The binder covered a two-part surface on ComK, a protein from Clostridia. One part was a largely nonpolar helical stretch near the N terminus; the other was a group of strands and loops with both hydrophobic and acidic side chains. The binder, an 86-residue miniprotein, met this surface with a helix, several strands and a loop.

Target sequence: MSPAMRHIKNEITIEYRKEVICMGLLDAIFGNNQPPKINSILPTAAKNEIRAGRLPILNTDSLFLTRGEKIHYIDKAINLEIKVVKQYRHVGHSTPGLLKGNRWNVGVAKPIEHGELVQHRGILYVTNQRIVFQASEKGFDKTYRYLTAVTPYVDACELQFGSKTYNMYVDDGNLLYEVLQLVKQRRQIP

Starting binder sequence: MIKVELNGQEFEISIKASETEDYLIIDIIIRSIGKKSLGLAFLLALSAYNALLKEFKGRKINIEIEQYKDEDGNLVFRITAFIEKQ

All structures and binding effects described here were computed, and only experiments could confirm them. Each design was made from the current lead, at first the starting binder, and compared with it.

The first design carried F42W, in the binder's helix, where the phenylalanine had packed against target L80, E81 and L117. The substitution was predicted to be beneficial, and this design became the current lead. Tryptophan kept both leucines and reached target V118 and Q119 in place of E81. The binder also shifted, bringing its L44 onto target F30 and letting its Y49 and the backbone of its I63 hydrogen-bond to target H114. The larger ring probably filled the site better, although the shift may have contributed too.

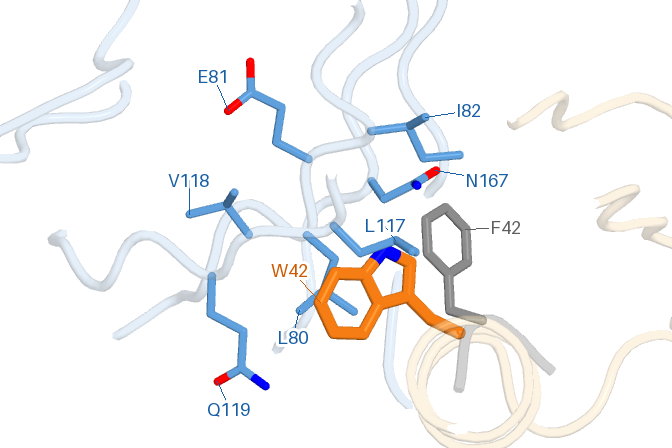
F42W, with the old side chain in gray, the new one in orange and target residues, including L80, L117, V118 and Q119, in blue. In every panel, a dashed line is a polar contact in that particular model; the text counts only contacts that most of the models share.

The next design combined I2V and L38F. Binder I2, on a strand, had touched target L26. Binder L38, in the helix, had packed against target Y153, A156 and N167, with its backbone hydrogen-bonded to D155. Predicted affinity rose, and both substitutions passed into the current lead. Valine still touched L26, while phenylalanine kept the leucine's contacts and added target L80 and E158. Broader packing by the ring plausibly outweighed a lost hydrogen bond between binder Q67 and target E158, but neither substitution was tested alone.

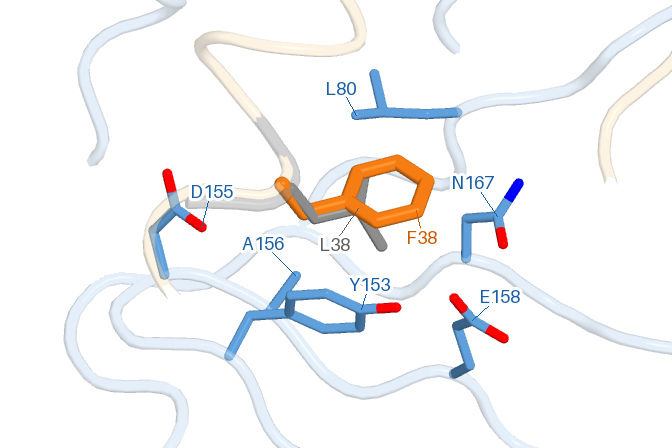
L38F beside target L80, Y153, A156, E158 and N167.

E55M replaced a glutamate in the binder's helix that only grazed target I21 and L25. Predicted binding was unchanged, so the current lead was kept. Methionine packed against target I21, G24 and L25. A nonpolar side chain suited these neighbors, but the added contact evidently counted for little.

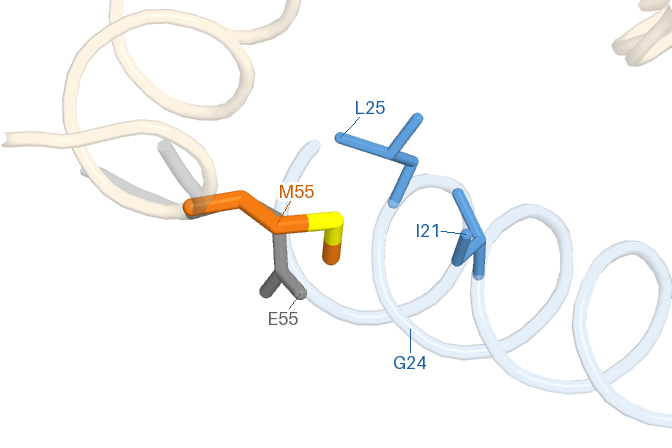
E55M with target I21, G24 and L25.

A17V, K36P and E64K were introduced together. On the binder's strands, A17 had rested against target K18 and E64 had brushed target E113; in its loop, K36 had formed a backbone hydrogen bond with target V154. The set was predicted to be neutral and was not retained. Valine and lysine made much the same contacts as their predecessors. Proline, which has no amide hydrogen and restricts the backbone, lost the bond to V154. New contacts from binder I26 to target L25 and binder N62 to target Q87 may have compensated.

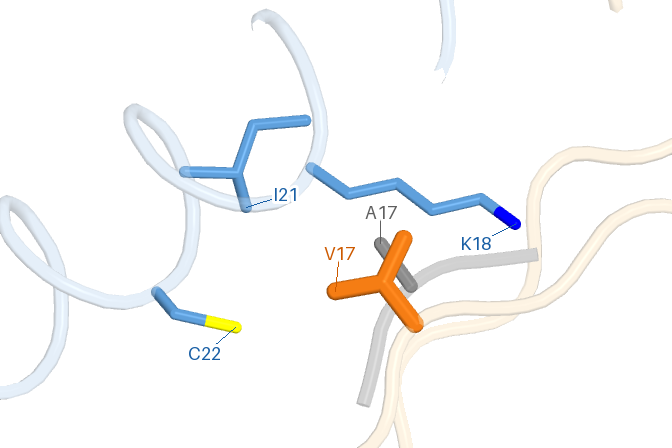
A17V near target K18, I21 and C22.

I65N altered a binder strand residue that lay against target I82, G115, E116 and L117. This substitution was expected to reduce affinity and was discarded. Asparagine still touched I82 and G115 and hydrogen-bonded to the G115 backbone, but it lost E116 and L117. The new bond probably could not repay the lost packing and the cost of placing a polar amide in a hydrophobic site.

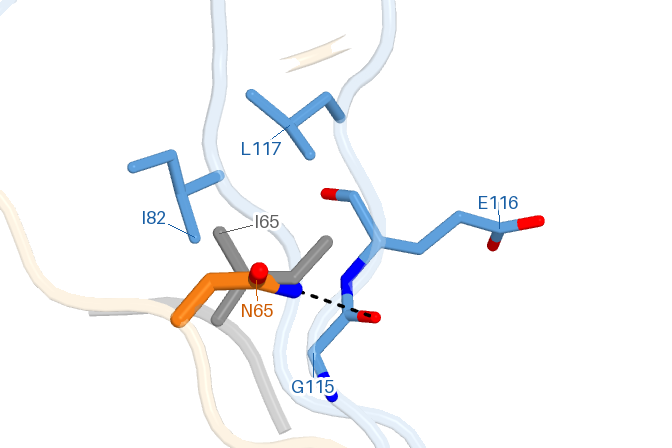
I65N against target I82, G115, E116 and L117.

Another design paired E55L with I65T, replacing the binder glutamate at the fringe of target I21 and L25 and the isoleucine that spanned target I82 and G115 to L117. It was predicted to bind worse, and the current lead stood. Leucine packed against L25, and binder Q67 regained its hydrogen bond to target E158. Threonine, although branched like isoleucine, is smaller and more polar, and it lost the same contacts as asparagine had. That parallel, and the neutral result for E55M, pointed to I65T as the likelier cause.

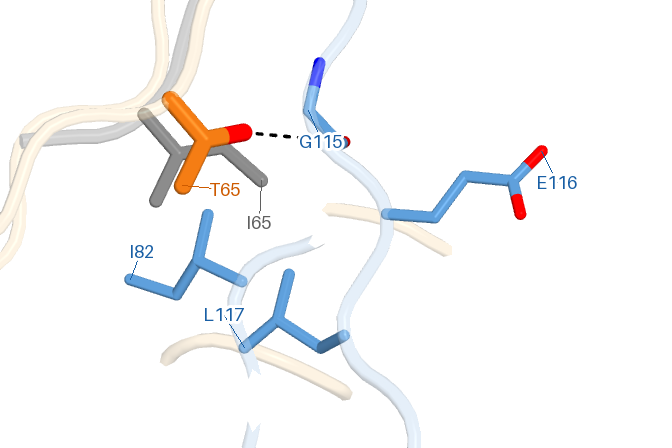
I65T with target I82, G115, E116 and L117.

Y23R changed a binder strand residue that had no persistent contact with the target. The predicted effect was neutral, and the tyrosine stayed. Arginine found no lasting partner either, which probably explained the indifference; the loss of packing between binder N62 and target I112 had no evident cost.

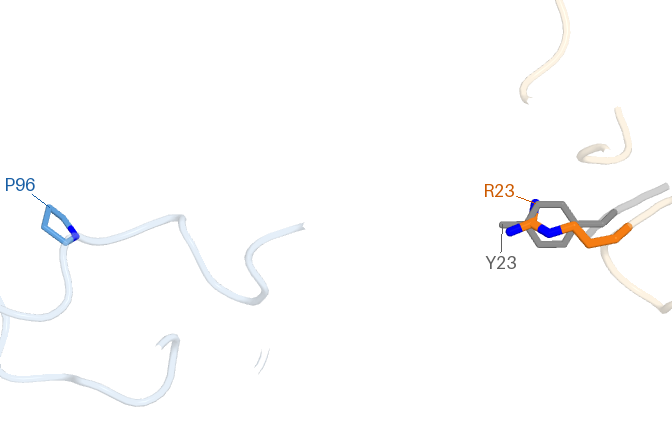
Y23R and target P96.

L43W, F56D and E64R formed the next design. In the binder's helix, L43 had packed against the target loop at N33, Q34 and P35, and F56 against target I21; E64 lay at the edge of target E113. Predicted affinity neither rose nor fell, and the substitutions were set aside. Tryptophan kept the loop contacts and extended to target P36, L80 and Q119, whereas aspartate and arginine made no stable contact. A gain at position 43 might have canceled a loss at 56, or both might have mattered little.

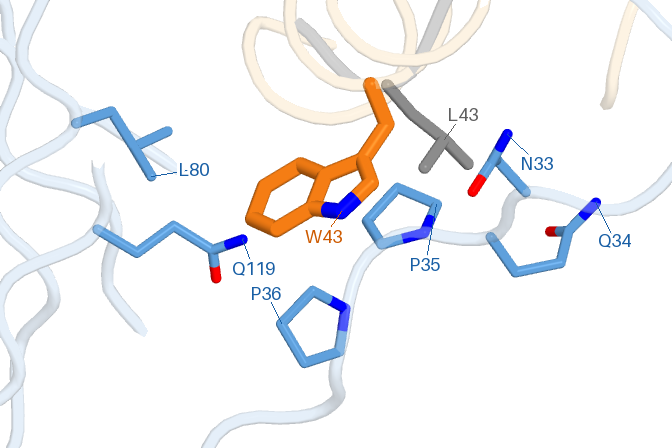
L43W among target N33 to P36, L80 and Q119.

A17G removed the binder methyl group that rested on target K18. Binding was predicted to be unchanged, and the current lead was retained. Glycine made only glancing contact with target K18 and C22. Binder E19 lost its packing with K18 and binder L44 with target F30, while binder E55 settled onto target I21. The methyl group apparently contributed little.

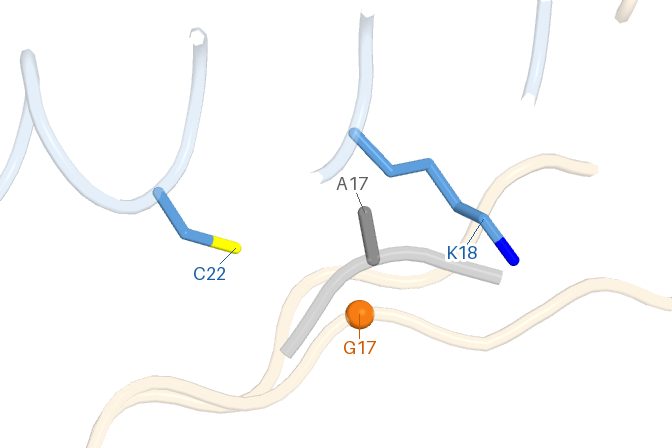
A17G beside target K18 and C22.

In I28M, the residue replaced was a binder strand isoleucine that scarcely reached target I29. This was predicted to be neutral and was not adopted. The longer, more flexible methionine did pack against I29, but that was seemingly too small an addition to matter.

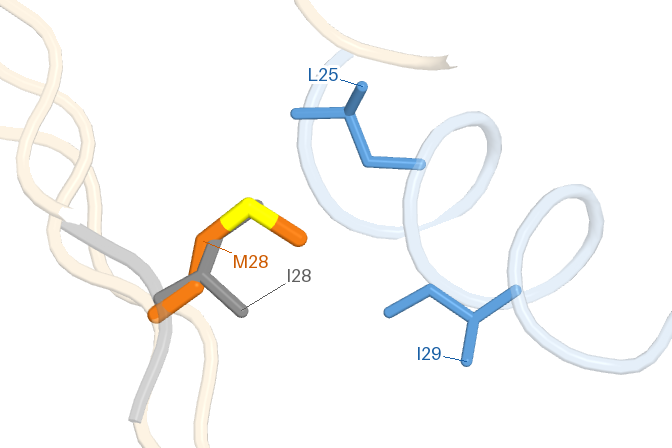
I28M with target L25 and I29.

S18I, E19R and L75E changed three strand positions in the binder. S18 had skimmed target K18, E19 had packed against it, and L75 had lain on target Y153. Predicted affinity fell sharply, and the design was dropped. Neither isoleucine nor arginine held contact with the target. The new glutamate still packed against Y153 and hydrogen-bonded to it, but sat close to the like charge of target E158. Binder F38 also lost contact with E158, and binder L46 with target L117. Repulsion from L75E was a plausible cause, though placing arginine near target K18 could also have hurt, and the effects were not separated.

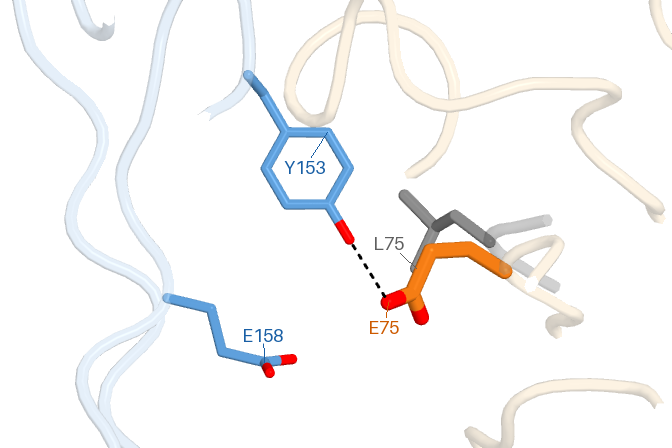
L75E next to target Y153 and E158.

I15L exchanged isomers at a binder strand position that packed against C22, L25 and L26 of the target's helical stretch. No change in affinity was predicted, so isoleucine remained. Leucine touched the same residues, suggesting that this patch did not depend on where the side chain branched.

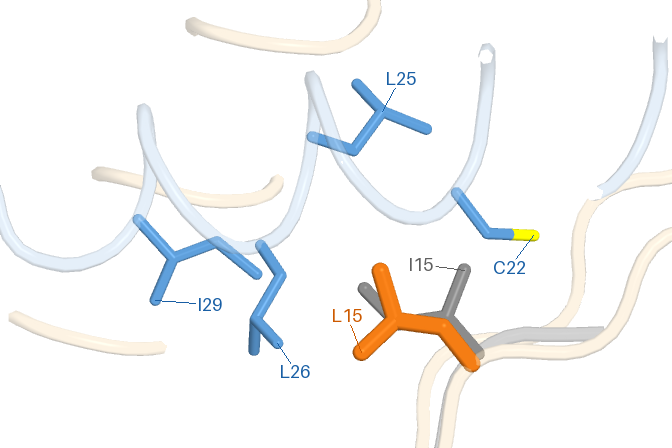
I15L against target C22, L25, L26 and I29.

The following design contained I13L, K36Q and L43F. Binder I13, on a strand, had touched target F30; K36 had made the backbone bond to target V154; and L43 had covered target N33 to P35. Together they were predicted to be neutral, and none was kept. Leucine added target I29, and glutamine preserved the backbone bond. Phenylalanine retained P35 but traded N33 and Q34 for target P36, L80 and Q119. Losses elsewhere, including the hydrogen bond from binder Q67 to target N167, may have offset the new packing.

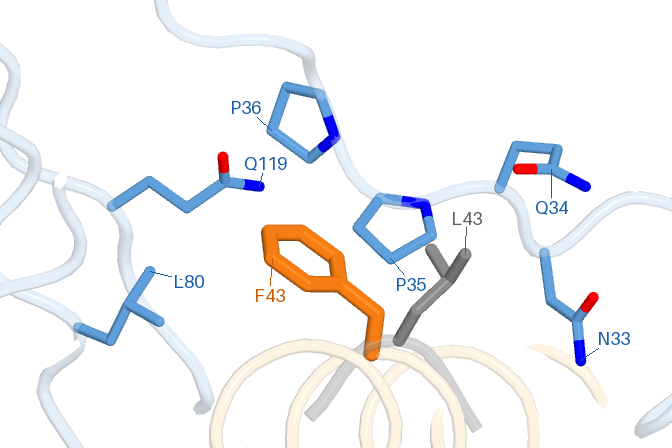
L43F near target N33 to P36, L80 and Q119.

L24W and L44F enlarged two binder leucines, one on a strand just within reach of target I21 and one in the helix against target I29 and F30. Predicted binding was again unchanged, leaving the current lead in place. Tryptophan merely brushed target R17, and phenylalanine met the same partners as leucine, while binder L6 lost contact with F30. The extra bulk appeared to find little new surface.

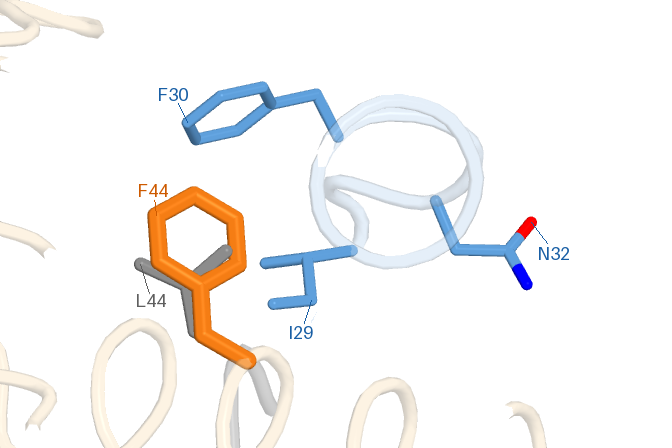
L44F with target I29, F30 and N32.

M1D, S47N and N62S were then combined. Binder M1 had no regular target contact; S47, in the helix, had packed against target I29 and hydrogen-bonded to N33; and N62, on a strand, had touched target I112. The combination was expected to enhance affinity and became the current lead. Aspartate remained free of the target. Asparagine kept the packing on I29 and hydrogen-bonded to its backbone instead of to N33, while serine packed against target Y88 and hydrogen-bonded to it. Binder E19 also gained a salt bridge with target K18, and binder Y23 and Y49 gained packing with target I112 and H114, respectively. Better-placed polar groups at positions 47 and 62 were a reasonable explanation, though no single substitution could be credited.

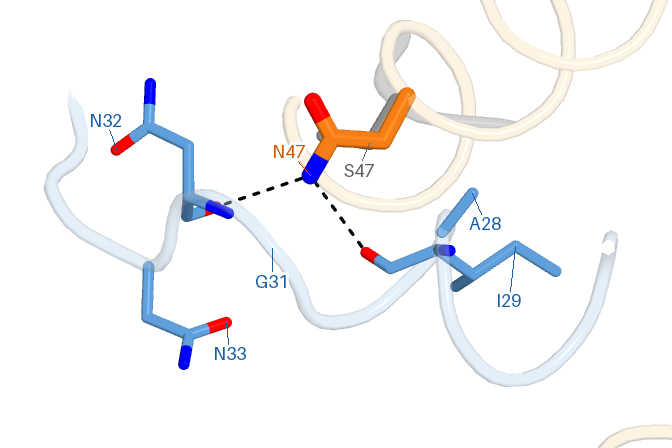
S47N beside target A28, I29 and N33.

V2F, I15Y and E64V all fell on binder strands. In the current lead, V2 lightly touched target L26, I15 covered target C22, L25 and L26, and E64 packed against target I112 and E113 and hydrogen-bonded to the E113 backbone. The design was predicted to bind about as well as the lead and was not taken forward. Phenylalanine packed against L26, tyrosine kept L25 but exchanged C22 and L26 for target I21, and valine lost the hydrogen bond and most of the packing. The gains and losses may have balanced.

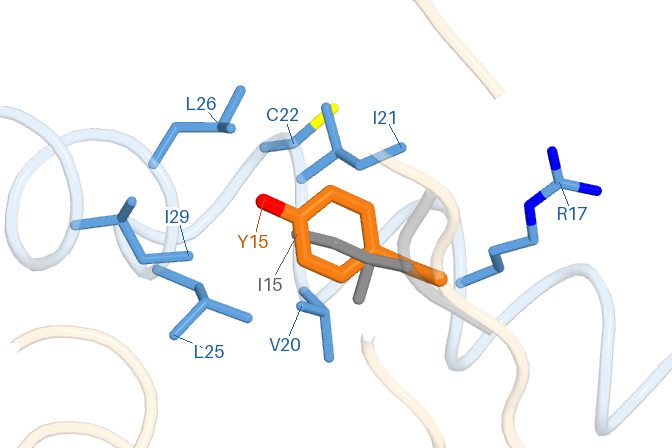
I15Y along target I21, C22, L25 and L26.

L6V was paired with E64K. Binder L6, on a strand, had packed against target F30, and E64 had made the contacts with target I112 and E113 just described. The pair was predicted to be neutral, and the current lead was unchanged. Valine still reached F30. Lysine packed against E113 without forming a salt bridge, and it lost I112 and the backbone hydrogen bond. As in the earlier designs that varied position 64, its side chain did not appear decisive.

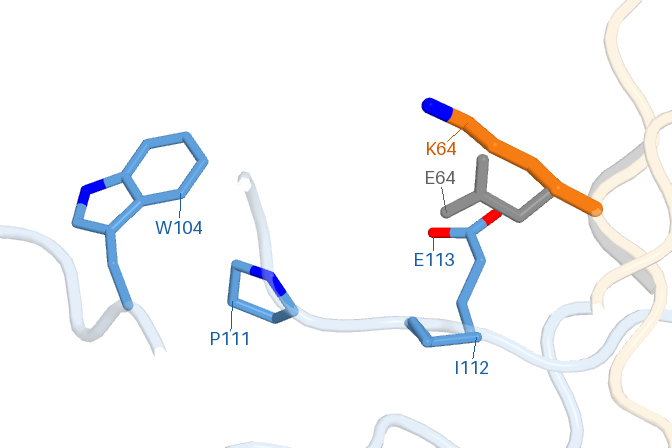
E64K with target P111, I112 and E113.

The best design overall therefore carried M1D, I2V, L38F, F42W, S47N and N62S. It was predicted to bind far better than the starting binder, and its interface was modeled with confidence.

Final binder sequence: DVKVELNGQEFEISIKASETEDYLIIDIIIRSIGKKSFGLAWLLALNAYNALLKEFKGRKISIEIEQYKDEDGNLVFRITAFIEKQ

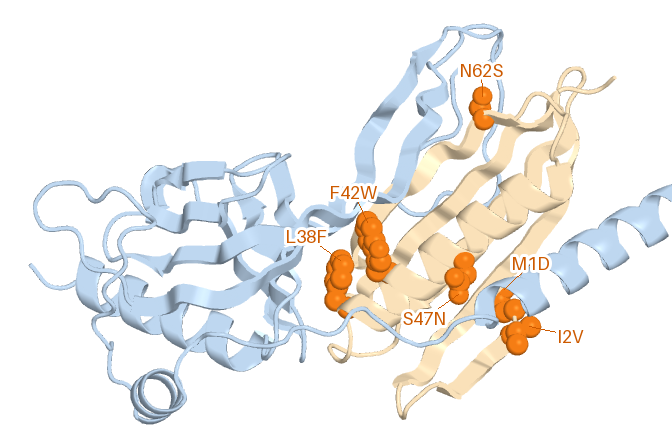
The final complex, with the target in pale blue, the binder in pale orange and the side chains that differ from the start as orange spheres.

Taken together, the predictions favored a hydrophobic center on the target's strands. Binder position 42 did best with tryptophan against target L80, I82 and L117, and position 65 with isoleucine between I82 and L117. Phenylalanine at position 38, beside target Y153 and A156, belonged to an improved pair. On the target's helical stretch, nonpolar residues at binder positions 6, 13, 15 and 44 covered L25, L26, I29 and F30, and similar replacements were tolerated.

Around this packing, the favored design used small, uncharged polar residues: binder N47 toward the backbone of target I29, and binder S62 toward target Y88. It also kept hydrogen bonds from binder residues 36 to 39 to target V154 and D155, and from binder Y49 and the I63 backbone to target H114 and G115. Extra packing from binder positions 28, 43 or 55 brought no predicted advantage in the designs tried. The predictions argued against smaller, polar residues at binder position 65 and, less certainly because the substitutions came together, against an acid at position 75 near target E158 or a positive charge at position 19 near target K18.